The target is a HEAT repeat domain-containing protein from Armatimonadota, possibly a single domain of it.

Target sequence: MKGTITGTGQQIVRNPTAASLMADIRSGDRALRHRAIVQSTLIGTPLIADLGRALGGDPAIVRAAQEALRRVVHHAARPLAASERRTACRELLKLTDPALPRAARVEALSLLGCVGNADVVPGLAGLLKDPDVAEEARMALARLPGSAARRALAATRTGFANEPAGRYPAASSRS

Starting binder sequence: MTKKEKKTEKFFKLYDKAIDEYNAAGRGSVKRKIKALKYLVLAYKEYKKNSNEPLVAIDLLIQIIYFAKDIIWLIKYKRRR

Computed backbone of the complex, before any changes:
Amino acid sequence: MKGTITGTGQQIVRNPTAASLMADIRSGDRALRHRAIVQSTLIGTPLIADLGRALGGDPAIVRAAQEALRRVVHHAARPLAASERRTACRELLKLTDPALPRAARVEALSLLGCVGNADVVPGLAGLLKDPDVAEEARMALARLPGSAARRALAATRTGFANEPAGRYPAASSRS
Amino acid sequence: MTKKEKKTEKFFKLYDKAIDEYNAAGRGSVKRKIKALKYLVLAYKEYKKNSNEPLVAIDLLIQIIYFAKDIIWLIKYKRRR
Repeated sequence: MKGTITGTGQQIVRNPTAASLMADIRSGDRALRHRAIVQSTLIGTPLIADLGRALGGDPAIVRAAQEALRRVVHHAARPLAASERRTACRELLKLTDPALPRAARVEALSLLGCVGNADVVPGLAGLLKDPDVAEEARMALARLPGSAARRALAATRTGFANEPAGRYPAASSRS
Repeated sequence: MTKKEKKTEKFFKLYDKAIDEYNAAGRGSVKRKIKALKYLVLAYKEYKKNSNEPLVAIDLLIQIIYFAKDIIWLIKYKRRR
């Protein structure tokens, strides 16, 4: 059943779309926001980009978008849904873009640590050098399974290790 | 407000509390994440009383599982730091 607007402004949506769910999340009507959060997994990963971009705005919208985003991502990570999980991870990586609000970047990194795999390691490792989110990227990598994430973390630590014994730049010029 | 609307409202109050505690935990409060999980379980029980959409109920169970996994991981992570 397609949505119908009643005389009181209420909208009945049996088959929501990504656009109708985002409109409900942005609405001033608490009941519509709650309905959209609960039904967000009917649309799934197509919502991730819009939900993430909503994390930089009005606090009421941010809260609703955050709840919906977590539900969508956790649903995508259910057993036997590997393709949906890969799509979710790909979309979450886009939300780590430095041009986006820090709140969106941090939430995406938290979710990537929760549901990611080796495929997201290069993107996360690149963020280790970004001081805005380096600790969040480190925590996400620490949570991921597999050797690629461990190697990425070890490479960061090795870059700060002391040089082999017997050679220090103690005689370097005053400059 | 109908009986169904009152149950829906109670569900969202519990769900919002779960999310508020989870967000307040930030990177590191195991105690607040456990409190968040407790509220989420209560929200699930409330939703199940009025479960017109079984797939939504399953999604709430998935969320409970991921909150629990997050708590277990954070405990382990803090022990190894």

Nothing here is measured: all structures and effects on binding are predictions.

The starting binder is the first template, meaning the best design so far. Design 1 makes the mutations F12→S, N23→S and D59→A. In binder helix 1, F12 rests against target H34 and N23 hydrogen-bonds to target Q66 and R70. In helix 3, D59 hydrogen-bonds to target T41 and H75. Assuming the binder acquires all three, the complex is predicted to be far less stable. No reliable pose emerges. Each side chain shrinks, which may cost packing and hydrogen bonds together, and the template stays.

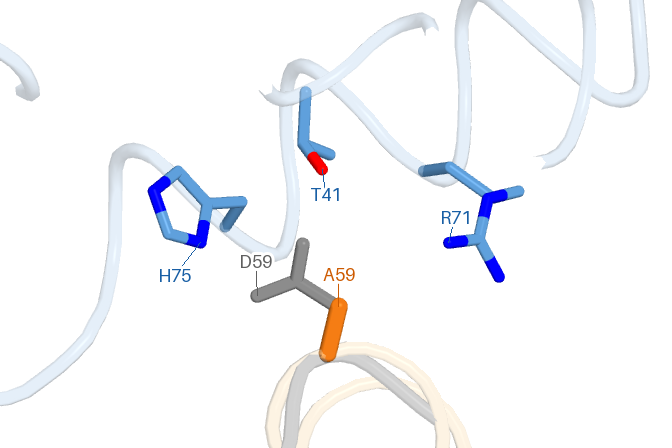
D59→A laid onto the template's pose near target T41, R71 and H75, with the old side chain gray, the new one orange and target residues blue. These views use one predicted model apiece and draw its polar contacts as dashes; only those that persist from model to model count as bonds in the text.

Design 2 makes N23→W alone, replacing the amide that bonds to target Q66 and R70. The mutation greatly weakens predicted binding and is dropped. The binder cannot be placed with confidence; a bulky indole probably suits this polar spot poorly.

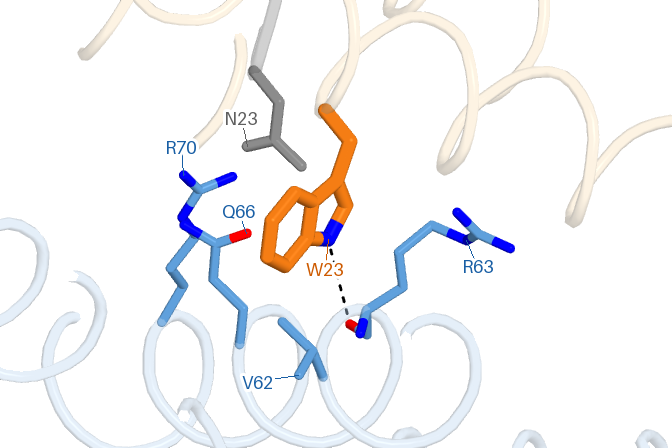
N23→W with target V62, R63, Q66 and R70.

Design 3 pairs F12→L, at the contact with target H34, with Y77→K in helix 3, where the tyrosine lies against target M139 and A142. With these mutations, the binder likely ranks far below the template, which is kept. Its pose is uncertain. Losing either ring could be responsible, and lysine would also bring charge to a nonpolar patch.

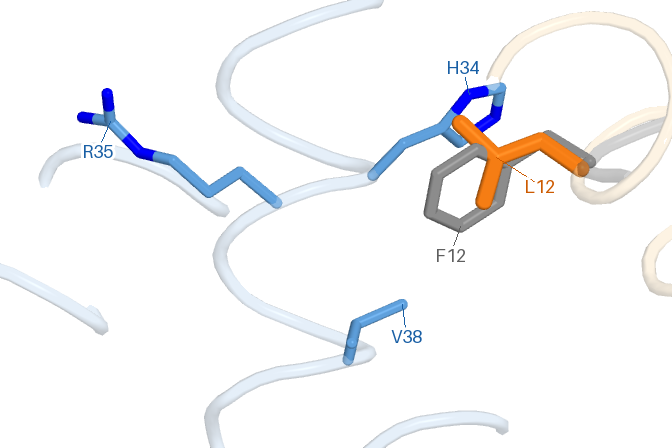
F12→L laid onto the template's pose, with target H34, R35 and V38.

Design 4 alters helix 1 with F11→L, Y15→F and D16→H. F11 has no consistent partner, Y15 leans on target E67, and D16 forms a salt bridge with target R63. Relative to the template, predicted binding deteriorates sharply, so none is kept. There is no dependable pose to inspect, though removing an acid from beside an arginine is one plausible cost.

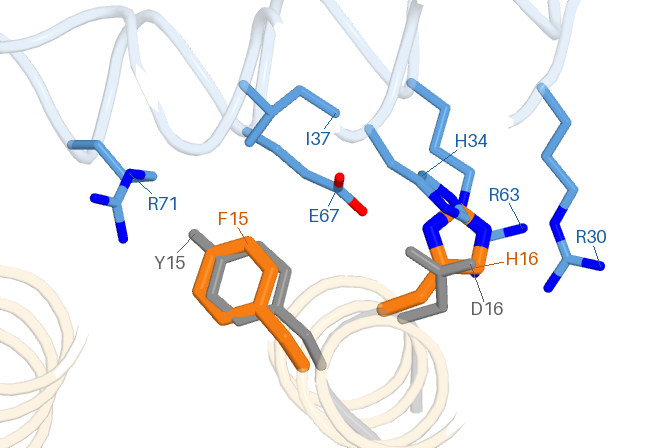
D16→H and Y15→F laid onto the template's pose, with target R30, H34, I37, R63, E67 and R71.

Design 5 combines I19→M in helix 1 with E53→D in a loop. I19 sits against target E67, while E53 makes no lasting contact. Assuming the binder acquires both, the complex is expected to be far more stable, and this becomes the template. M19 still meets E67 and D53 still has no regular partner, so these contacts do not explain the gain. Methionine's unbranched, flexible chain may fit better, but neither mutation is tested alone.

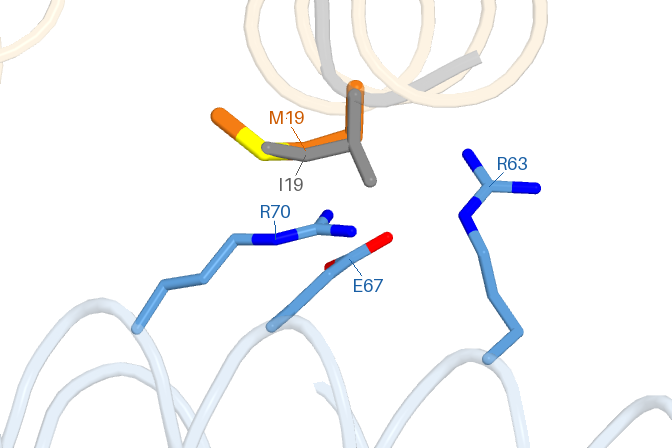
I19→M with target R63, E67 and R70.

Design 6 makes I62→Y and F67→H in helix 3. I62 lies against target H74, which F67 only grazes. The pair greatly weakens modelled binding and is discarded. Y62 reaches target R78 and P79 instead of H74, and H67 has no stable contact. Tyrosine may be too large for the space beside H74, although the more polar residue at 67 could also matter.

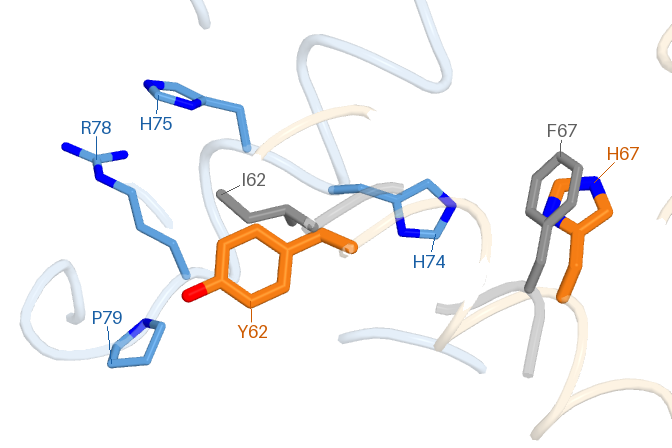
I62→Y and F67→H with target H74, H75, R78 and P79.

Design 7 carries F12→W, Y15→L and D59→E. In the current template, F12 touches target H34 and V38, and Y15 touches target I37 and E67. D59 bonds to target T41 and H75 and pairs with target R71. With these mutations, the binder likely ranks below the template, which stands. W12 adds contact with I37 and binder D16 settles against target R63, but L15 only brushes E67 and R71. E59 keeps its hydrogen bond to H75 while losing the one to T41 and the R71 salt bridge. The losses at 15 and 59 may outweigh the added packing.

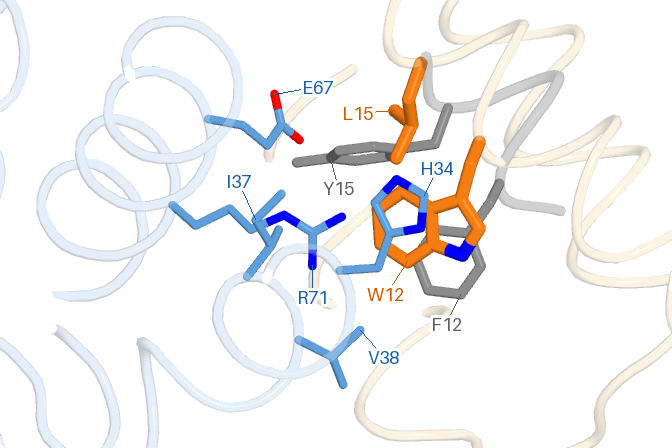
F12→W and Y15→L with target H34, I37, V38, E67 and R71.

Design 8 lengthens two side chains with N23→Q and V56→L. N23 hydrogen-bonds to target R70, and V56 in helix 3 rests on target V38. Relative to the template, computed binding deteriorates greatly, and both are dropped. Q23 bonds to target Q66 instead of R70, L56 stays on V38, and binder Q63 gains a hydrogen bond to target R71. Position 23 may need a shorter side chain, but the effect of L56 cannot be separated out.

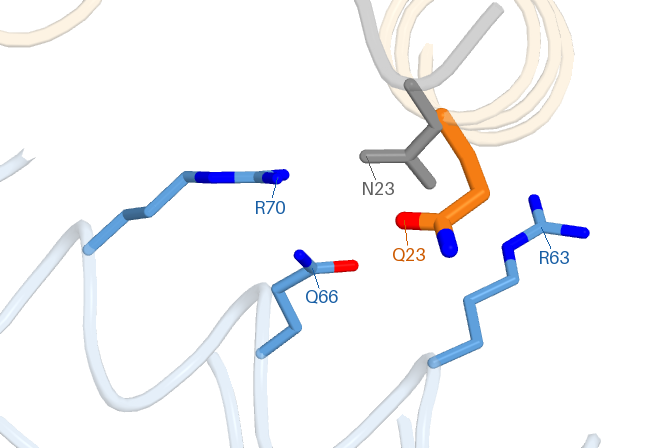
N23→Q with target R63, Q66 and R70.

Design 9 makes D70→N in helix 3, where the aspartate forms a salt bridge with target R143. Assuming the binder acquires this mutation, the complex is predicted to be far less stable, so D70 stays. N70 still hydrogen-bonds to R143, but the pose shifts. Since the two side chains are nearly the same shape, the negative charge is probably what matters.

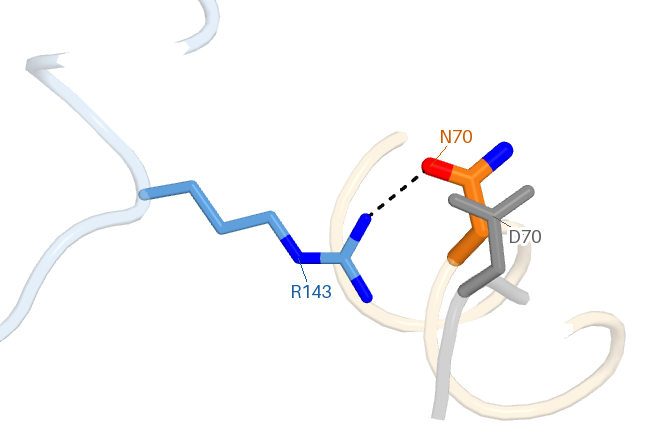
D70→N with target R143.

Design 10 makes only F12→V, replacing the ring that lies against target H34 and V38. The mutation greatly weakens predicted binding and is not kept. V12 touches target R30 and H34 but no longer V38. Valine probably covers too little of this surface, and its branched shape is also less favorable in a helix.

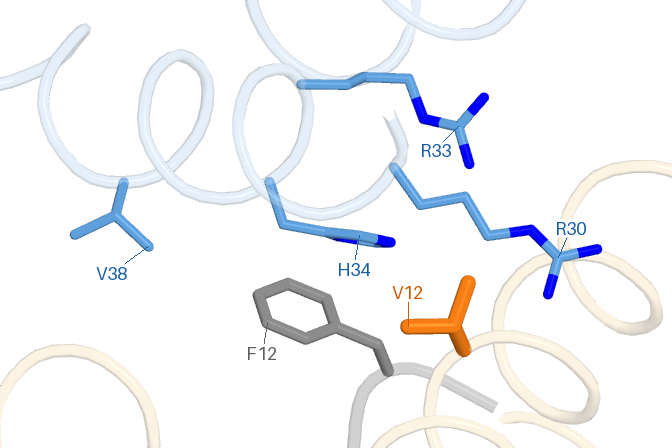
F12→V with target R30, R33, H34 and V38.

Design 11 combines Y15→W, M19→K and D59→T. Y15 contacts target I37 and E67, M19 also meets E67, and D59 engages target T41, R71 and H75. With these mutations, the binder likely ranks far below the template, which remains in place. No trustworthy pose is found. Removing an acid and adding a lysine makes the binder more positive against an arginine-rich surface, which may contribute, as may the bulk of W15.

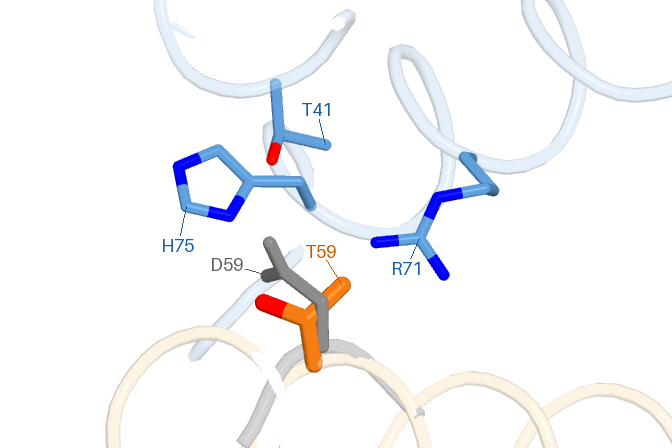
D59→T laid onto the template's pose, with target T41, R71 and H75.

Design 12 makes R27→M in the loop after helix 1. R27 lies along target E135, E136 and M139 and forms a salt bridge with E136, but it also sits near the positive charge of target R102. Relative to the template, predicted binding improves, and the mutation is carried forward. The pose shifts, M27 nestles among target V106, L109, S110, E136 and M139, and binder D53 gains a salt bridge with target R35. Filling this largely nonpolar patch and removing the repulsion appear to be worth more than the lost salt bridge.

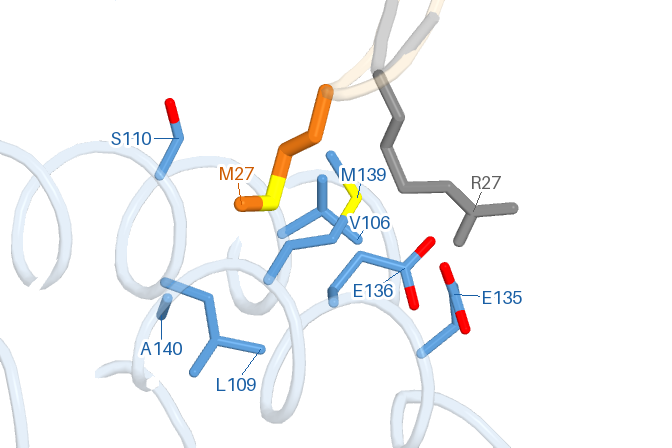
R27→M with target V106, L109, S110, E135, E136, M139 and A140.

Design 13 carries Y22→F, N52→E and Y66→L. Y22 in helix 1 lies against target R70, loop residue N52 skims target T8, and Y66 in helix 3 rests on target H74. Assuming the binder acquires all three, the complex is expected to be less stable, so the template is unchanged. F22 and L66 keep the same partners, and E52 has no consistent one. The contacts reveal little, though the tyrosine hydroxyls or the ring at 66 may be missed.

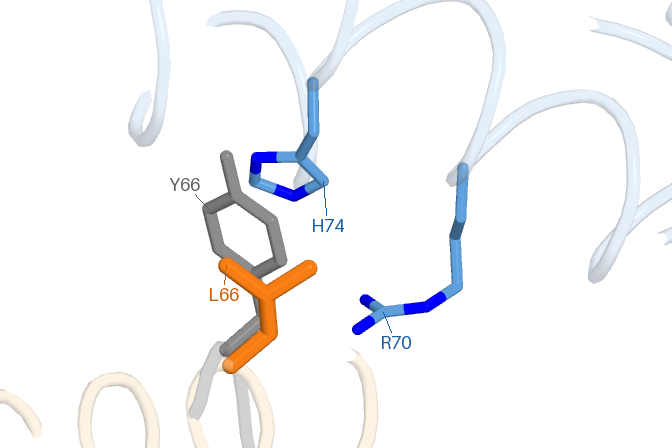
Y66→L with target R70 and H74.

Design 14 makes A18→S, N23→D and I58→T. N23 hydrogen-bonds to target R70, while A18 in helix 1 and I58 in helix 3 have no regular target contact. The combination improves predicted binding and becomes the template. D23 forms a salt bridge with target R63, binder M19 now also meets R63, and binder Y22 touches and hydrogen-bonds to target E107. S18 and T58 still lack partners. Aspartate keeps asparagine's size while adding a complementary charge, which makes it a plausible cause, though it is not tested alone.

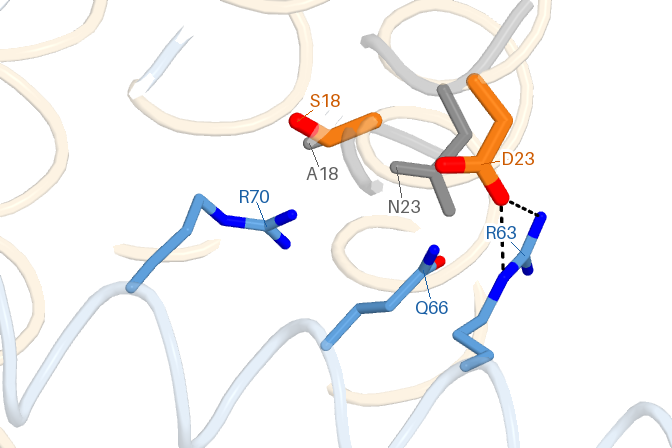
N23→D and A18→S with target R63, Q66 and R70.

Design 15 makes Q63→E and L74→I in helix 3. Q63 lies against target R71 and hydrogen-bonds to target H74, while L74 lightly touches target M139. With these mutations, the binder likely ranks far below the template, and both are dropped. E63 only grazes target R70, R71 and H74, and I74 loses its contact. The pose shifts: binder E9, D23 and D59 gain polar contacts with target R30, R70 and T41, respectively, but binder F12 leaves target R30 and A31, and Y15 leaves target H34. Nearby arginines apparently do not guarantee that an acid will fit, although I74 may share the blame.

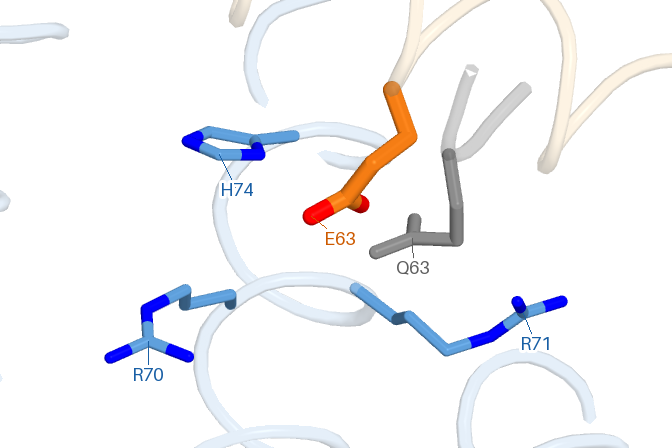
Q63→E with target R70, R71 and H74.

The best design overall is design 14, which carries A18→S, I19→M, N23→D, R27→M, E53→D and I58→T. It is predicted to bind far better than the starting binder, with a confidently modelled interface.

Its sequence: MTKKEKKTEKFFKLYDKSMDEYDAAGMGSVKRKIKALKYLVLAYKEYKKNSNDPLVATDLLIQIIYFAKDIIWLIKYKRRR

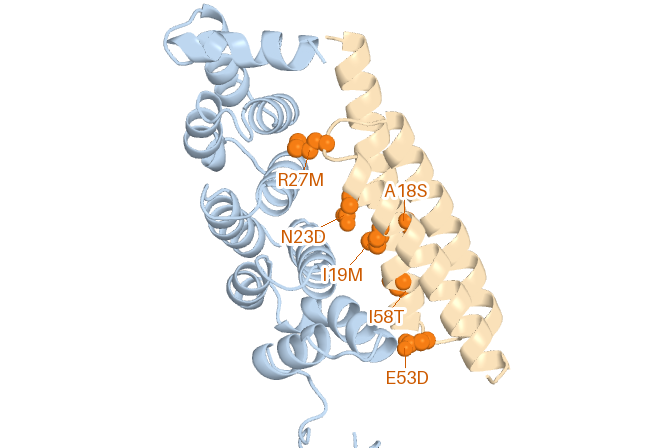
The whole final complex, with the target pale blue, the binder pale orange and side chains that differ from the start as orange spheres.

Against this target, the predictions favor short acids placed to meet its arginines. The clearest case is binder D70 with target R143. Binder D16 also pairs with target R30, D20 and D23 with R63, D53 with R35, and D59 with R71.

They also favor aromatic and nonpolar cover along helices 1 and 3. Binder F12 lies on target H34, Y15 on H34 and E67, Y22 on R70 and E107, Y66 on H74 and C114, and W73 and Y77 on M139 and A142. Methionine suits position 27, beside target V106, L109 and M139, and probably position 19. Neutral Q63 supplies a hydrogen bond to target H74.

Single mutations argue against neutralizing D70, shrinking F12 to valine, putting tryptophan at 23 or keeping arginine at 27. Replacing Y15, D59, I62 or Q63 also accompanies weaker predicted binding, but only in combination with other mutations, so those warnings are less certain.